The target is rat diazepam-binding inhibitor-like 5.

Target sequence: MSQVEFEMACASLKQLKGPLSDQEKLLVYSFYKQATQGDCNIPVPPATDVKAKAKWEAWMVNKGMSKMDAMRIYIAKVEELKKNETC

Starting nanobody, numbered sequentially along the chain: EVQLVESGGGLVQAGGSLRLSCAASGFTFGSIYDGWYRQAPGKQRVVVASILNPDQKIYANSVKGRFTISRDNAKNTVYLQMNSLKPEDTAVYYCARVGERGNRLYRSWGQGTQVTVSS

The predicted pose of the binder on its target:
């Protein structure tokens, strides 16, 4: 039910024509990781690995959100991005 | 530095209503979305509502239809309207703001406001 809607959102996201901003990429990643894997459970990467650290921090911001709630927010965000491409 | 201050909590009988406010002050970097969380005694803090924009509001199943999240950007304030309150809604309610700075996400918390629903 919610899983099917989530998978459809993932597929829809791959079909978007325009590039996502860095902010949008991180936010989508955050909800996706929380939705698929739950709370961040890996150690903080070295500060010298800037991209890994940013992804880790993005995953951490939704700690405490259930997988189902993260799926709902992910779906909502994908719908927003789809609407923004109507131009 | 951003400061989030919740208000509006209190004691209410089951079936009653409360409106929580979360006033943001100070310096806020790249605010993206806001949420309300709650933590009942002995439980983990969980999300009850999130708002990405006026058309994108997400609720936990346990509060859907009873709670409404909204944001007044002019006042930099987020609201949670809680109707048809139940004893199981008893918790400390926290607002949170997710922001972006330098391609990094961060989440800021308020100090919380107690909501107690008596049967």
């Amino acid at each position: 039910m919610s899983q099917v809607e989530f998978e459809m959102a993932c597929a829809s996201l791959k079909q978007l024509k325009g590039p996502l901003s860095d902010q949008e990429k991180l936010l989508v990643y955050s909800f996706y990781k929380q939705a698929t894997q739950g709370d961040c459970n890996i150690p903080v990467p070295p500060a010298t690995d800037v991209k890994a650290k940013a992804k880790w921090e993005a995953w951490m911001v939704n700690k405490g959100m259930s997988k189902m709630d993260a799926m709902r927010i992910y779906i909502a965000k994908v719908e927003e991005l789809k609407k923004n491409e109507t131009c | 530095e951003v400061q989030l201050v919740e208000s509006g909590g209190g004691l209410v009988q089951a079936g009653g209503s409360l409106r929580l406010s979360c006033a943001a002050s100070g310096f806020t970097f790249g605010s993206i979305y806001d949420g309300w969380y709650r933590q009942a005694p002995g439980k983990q803090r969980v999300v009850v509502a999130s708002i990405l924009n006026p058309d994108q509001k997400i609720y936990a199943n346990s509060v859907k239809g009873r709670f409404t999240i909204s944001r007044d950007n002019a006042k930099n304030t987020v609201y949670l309207q809680m109707n048809s309150l139940k004893p199981e809604d008893t918790a400390v309610y926290y607002c949170a703001r997710v922001g972006e700075r330098g391609n990094r996400l961060y989440r800021s918390w308020g100090q919380g406001t107690q909501v107690t629903v008596s049967s």

All structures and outcomes described here are computed predictions that have not been verified by measurement.

## Variant 1: Ile32Leu + Glu100Ser + Tyr106Ser

In the starting binder, Ile32 touches target Gln23 and Leu27, Glu100 touches target Gln23, and Tyr106 grazes target Val61. Introducing these mutations increases predicted affinity, so all three are carried forward.

Leu32 still meets target Leu27, Ser100 stays against target Gln23, and binder Asn103 gains a hydrogen bond to target Asp22. Removing a negative charge near that aspartate may help, but no mutation can be credited alone.

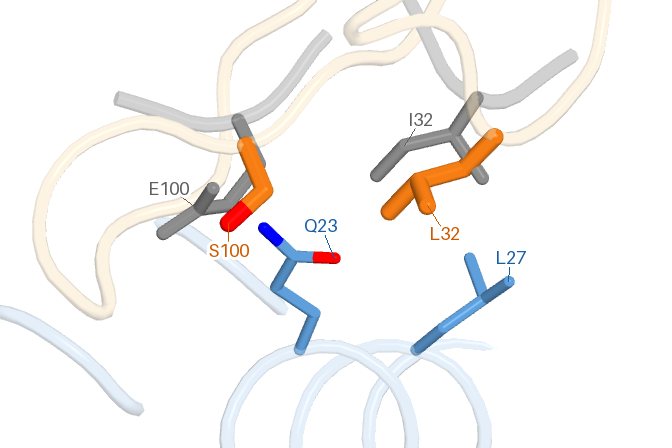
Ile32Leu and Glu100Ser beside target Gln23 and Leu27, with old side chains gray, new ones orange and target residues blue. Dashes in these pictures mark polar contacts in a single prediction; the description keeps to bonds found in a majority of the models.

## Variant 2: Val98Ile

Binder Val98, in CDR3, rests against target Val61. The predicted consequence of Val98Ile is stronger binding, and the mutation is kept.

Ile98 reaches both Leu27 and Val61 of the target. Binder Tyr33 gives up target Leu27 and a hydrogen bond to Asn62, and meets target Ile73 instead. The extra carbon probably fills this hydrophobic patch better.

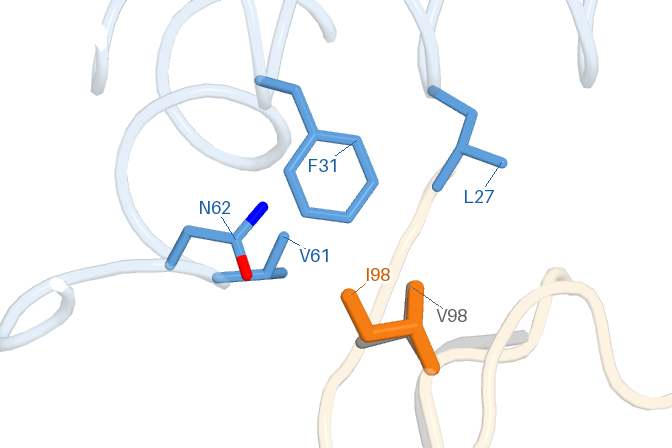
Val98Ile with target Leu27, Phe31, Val61 and Asn62.

## Variant 3: Leu52Trp + Asn103Tyr + Arg104His

Binder Leu52 touches target Ile73, Ala76 and Lys77. Binder Asn103 hydrogen-bonds to target Asp22, and Arg104 forms a salt bridge with target Glu57. By prediction, this variant may well bind as tightly as the best design so far, which stays unchanged.

Trp52 extends to target Leu27, Val28 and Phe31, Tyr103 retains the hydrogen bond, and His104 replaces the salt bridge with a hydrogen bond. Gains and losses may cancel.

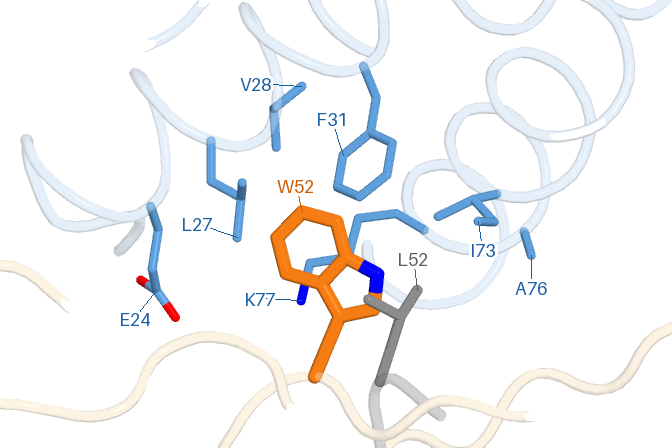
Leu52Trp among target Leu27, Val28, Phe31, Ile73 and Lys77.

## Variant 4: Ser100Asn + Arg104Tyr

Binder Ser100 touches target Gln23, while Arg104 pairs with target Glu57 near the like-charged Lys53. Against the target, the variant is predicted to perform worse than the best design so far and is dropped.

Asn100 hydrogen-bonds to target Gln23, and Tyr104 lies against target Lys53, Ala54 and Glu57. Losing both the salt bridge and binder Asn103's bond to target Asp22 plausibly outweighs these gains.

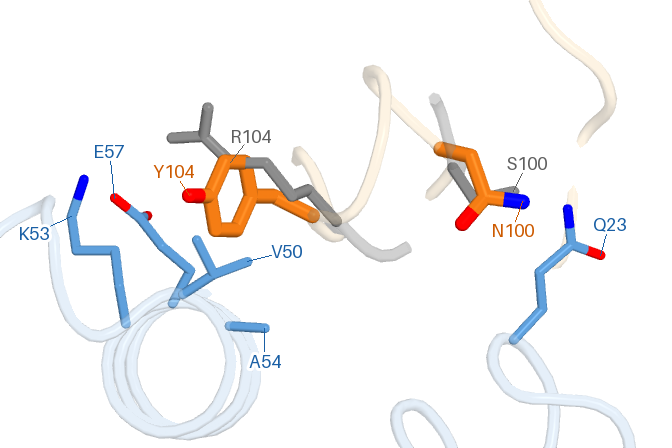
Arg104Tyr and Ser100Asn with target Gln23, Lys53, Ala54 and Glu57.

## Variant 5: Leu32Met + Ser106Ile

Binder Leu32 contacts target Gln23 and Leu27, and Ser106 only brushes target Val61. Introducing the pair decreases modelled affinity, so neither is kept.

Met32 adds contact with target Glu24, while Ile106 remains peripheral. The cost may lie in lost hydrogen bonds, from binder Asn53 to target Glu80 and from binder Arg107 to the backbone of target Lys63.

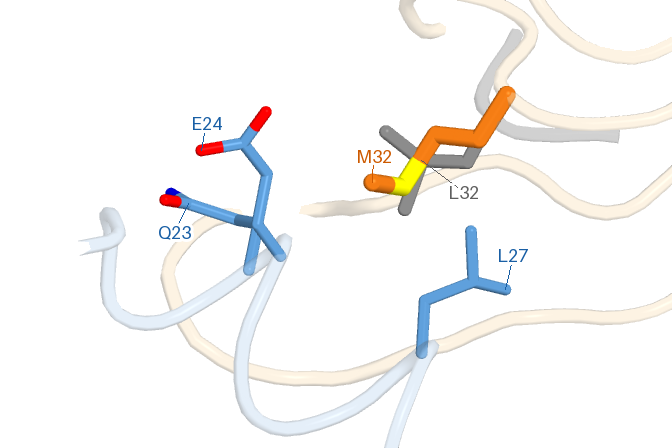
Leu32Met beside target Gln23, Glu24 and Leu27.

## Variant 6: Gln56Phe + Arg104Tyr + Arg107Gln

Binder Gln56 touches target Ala76, Arg104 pairs with target Glu57, and Arg107 hydrogen-bonds to the target backbone at Val61 and Lys63. The computed consequence is weaker binding, and the variant is set aside.

The binder shifts. Phe56 meets target Arg72, Ile73 and Ala76, Tyr104 settles by target Leu26 and Leu27 and bonds to Ser30, and Gln107 hardly reaches the target. Losing both arginines' polar contacts may explain the result.

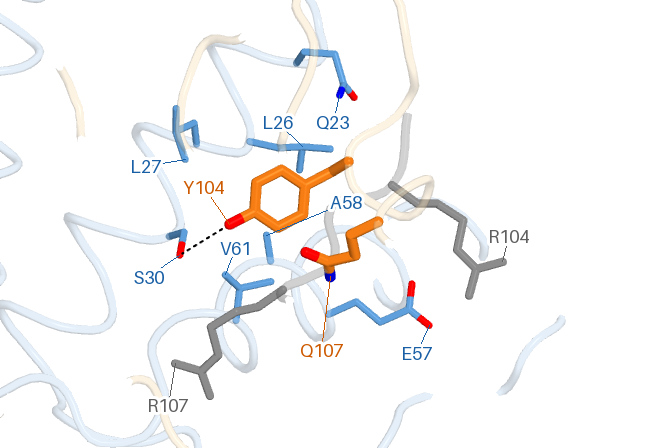
Arg104Tyr and Arg107Gln with target Leu26, Leu27, Ser30, Glu57 and Val61.

## Variant 7: Leu32Trp + Gly102Ser + Leu105Asn

Binder Leu32 touches target Gln23 and Leu27, and the backbone of binder Gly102 bonds to that glutamine. Binder Leu105 nestles among target Leu26, Leu27, Ala58 and Val61. This variant is expected to bind less tightly than the best design so far and is discarded.

The binder docks differently, with Trp32 near target Phe31 and Ile73, Ser102 grazing target Asn84, and Asn105 bonding to target Ser21 and Glu24. A polar residue probably suits Leu105's hydrophobic site poorly, though tryptophan's bulk could also contribute.

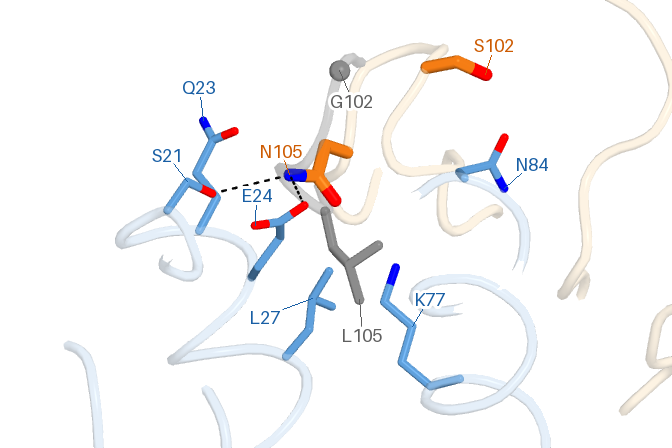
Leu105Asn and Gly102Ser with target Ser21, Gln23, Glu24 and Asn84, the old binder overlaid on the new pose.

## Variant 8: Ser106Ile

Binder Ser106 makes only glancing contact with target Val61. The variant performs worse in the model than the best design so far, so serine stays.

Ile106 is just as marginal, so its own contacts do not explain the decline. Binder Asn53 again loses its bond to target Glu80, and this mutation may also have hurt variant 5.

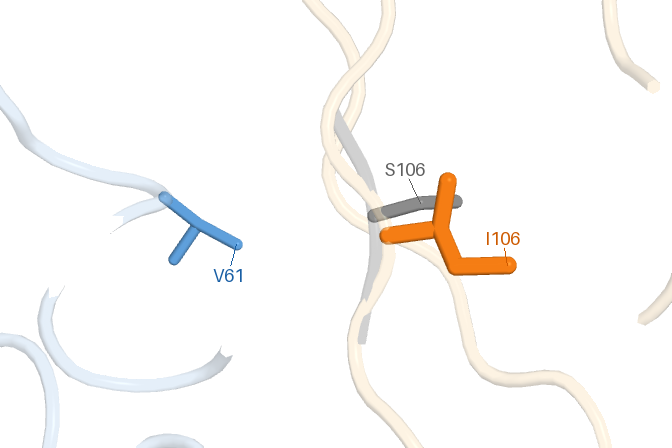
Ser106Ile near target Val61.

## Variant 9: Pro54Gly + Gln56Ser

In the binder's CDR2, Pro54 has no persistent target contact and Gln56 touches target Ala76. Introducing the pair increases predicted affinity, and both are carried forward.

The backbones of Gly54 and Ser56, along with the serine hydroxyl, now hydrogen-bond to target Glu80, replacing the bond from binder Asn53. Unlike proline, glycine offers a backbone NH and flexibility, which may help the loop cradle the carboxylate. Neither mutation is tested alone.

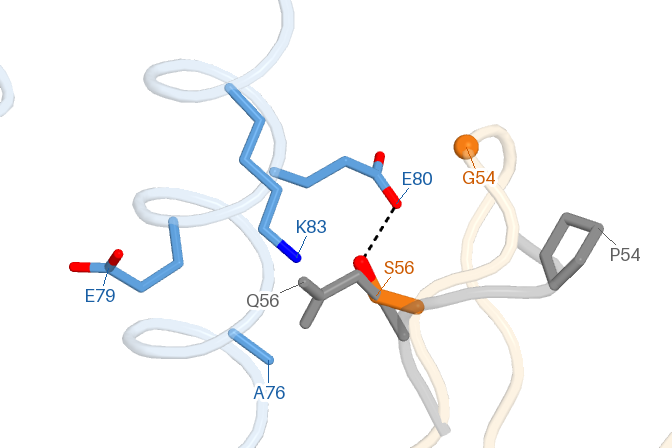
Gln56Ser and Pro54Gly with target Ala76 and Glu80.

## Variant 10: Asp55Gly + Ser56Arg

Binder Asp55 skims target Glu80, which Ser56 holds through backbone and side chain. The predicted consequence is weaker binding, so the pair is dropped.

Both new residues bond to Glu80 through their backbones, and Arg56 lies along target Ala76, Glu79 and Glu80. Losing the hydroxyl while loosening the loop with another glycine may be costly in combination.

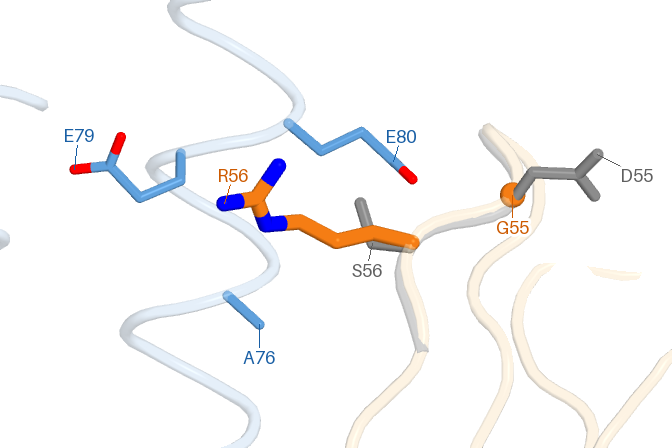
Ser56Arg and Asp55Gly with target Ala76, Glu79 and Glu80.

## Variant 11: Ser100Gly + Asn103Ser + Ser106Ile

Binder Ser100 and Asn103 hydrogen-bond to target Gln23 and Asp22 respectively, while Ser106 grazes target Val61. As modelled, the variant may well bind slightly less tightly than the best design so far, and it is not kept.

Gly100 loses its bond, Ser103 retains one, and Ile106 makes no lasting contact. Reduced packing against target Met65 and Val61 may contribute to the small decline.

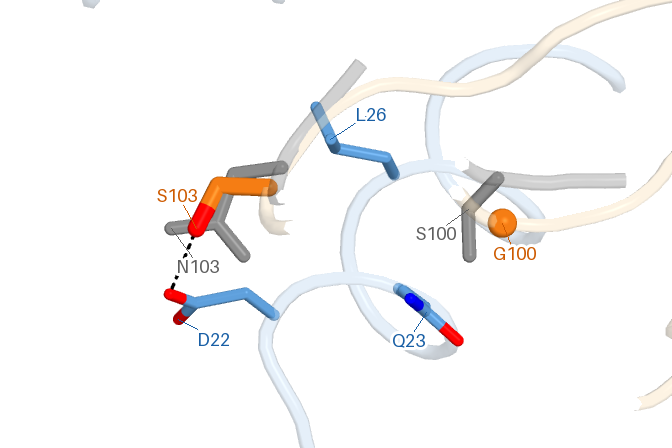
Asn103Ser and Ser100Gly beside target Asp22, Gln23 and Leu26.

## Variant 12: Asn53Ser + Asn103Gly + Ser106Thr

Binder Asn53 and Ser106 lightly brush target Glu80 and Val61 respectively, and Asn103 bonds to target Asp22. The variant is predicted to perform on par with the best design so far, which is retained.

Ser53 hydrogen-bonds to target Lys77, perhaps offsetting the Asp22 bond that Gly103 gives up. Thr106 stays peripheral.

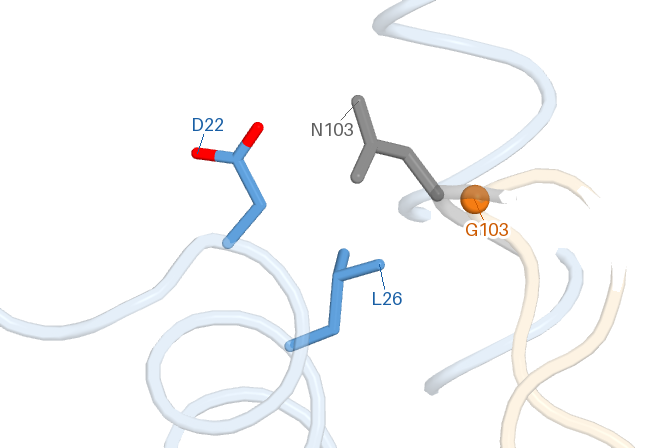
Asn103Gly near target Asp22 and Leu26.

## Variant 13: Ser56Arg + Tyr59Glu

Binder Ser56 bonds to target Glu80, and Tyr59 scarcely reaches target Arg72. Introducing the pair leaves predicted affinity about the same, and neither is adopted.

Arg56 keeps the backbone bond and forms a salt bridge with target Glu79. The backbone of binder Glu59 bonds to target Arg72. These additions may compensate for the missing serine hydroxyl.

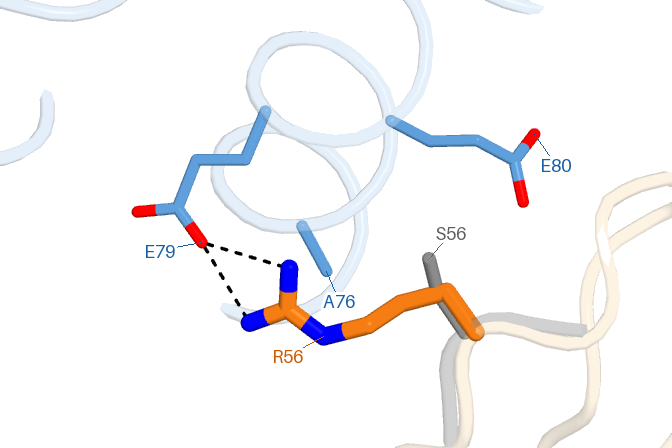
Ser56Arg with target Ala76, Glu79 and Glu80.

## Variant 14: Asn53Ser + Ser56Arg + Ser100Ala

Binder Asn53 grazes target Glu80, Ser56 bonds to it, and Ser100 bonds to target Gln23. The computed consequence is preserved binding, and the best design so far stands.

Ser53 makes little contact, and Ala100 touches Gln23 without a hydrogen bond, although binder Gly102 gains one. Arg56 keeps its backbone bond and adds packing, but approaches the like-charged target Lys83. The effects appear to balance.

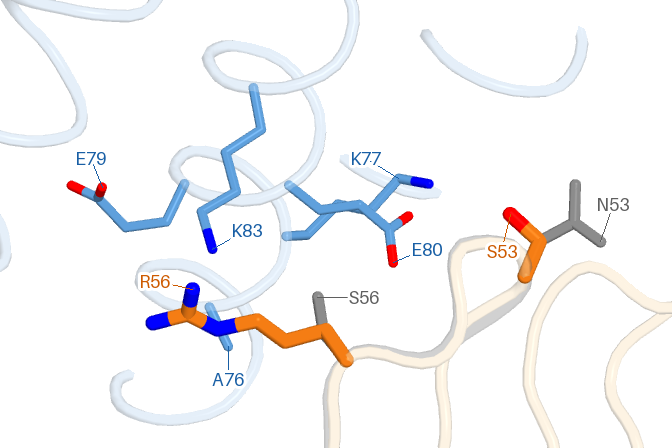
Ser56Arg and Asn53Ser with target Lys77, Glu79, Glu80 and Lys83.

## What this target wants

The best design overall is variant 9, which carries Ile32Leu + Pro54Gly + Gln56Ser + Val98Ile + Glu100Ser + Tyr106Ser. It is predicted to bind far better than the starting nanobody, with a confidently modelled interface.

Final sequence: EVQLVESGGGLVQAGGSLRLSCAASGFTFGSLYDGWYRQAPGKQRVVVASILNGDSKIYANSVKGRFTISRDNAKNTVYLQMNSLKPEDTAVYYCARIGSRGNRLSRSWGQGTQVTVSS

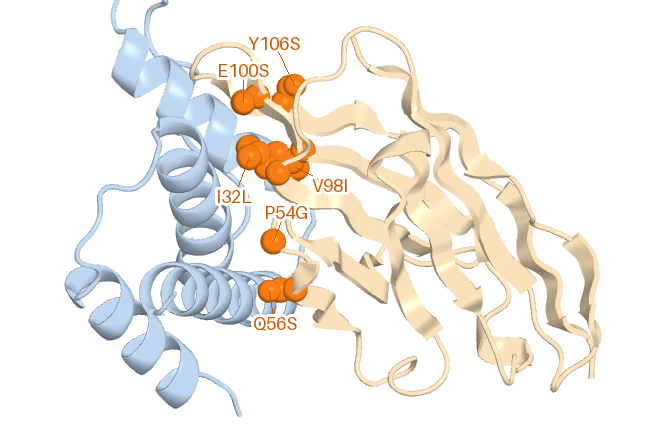
The final complex, with the target pale blue, the binder pale orange and the mutated side chains as orange spheres.

The predictions favor a hydrophobic center. Binder Leu32, Ile98 and Leu105 cover the helical patch formed by target Leu26, Leu27, Ala58 and Val61, and isoleucine at 98 is the one gain shown in isolation. Binder Tyr33, Leu52 and Ile58 cover target Phe31, Ile73 and Ala76, while framework Tyr37 and Val47 meet target Met65.

Around this center, they favor matched polar groups: binder Gly54 and Ser56 for target Glu80, a small neutral residue at 100 for target Gln23, and arginines at 104 and 107 for target Glu57 and the nearby backbone. Binder positions 53 and 103 appear more tolerant.

They disfavor isoleucine at binder position 106. On the weaker evidence of combined mutations, they also argue against tyrosine at 104, a polar residue at 105 and giving up Arg107.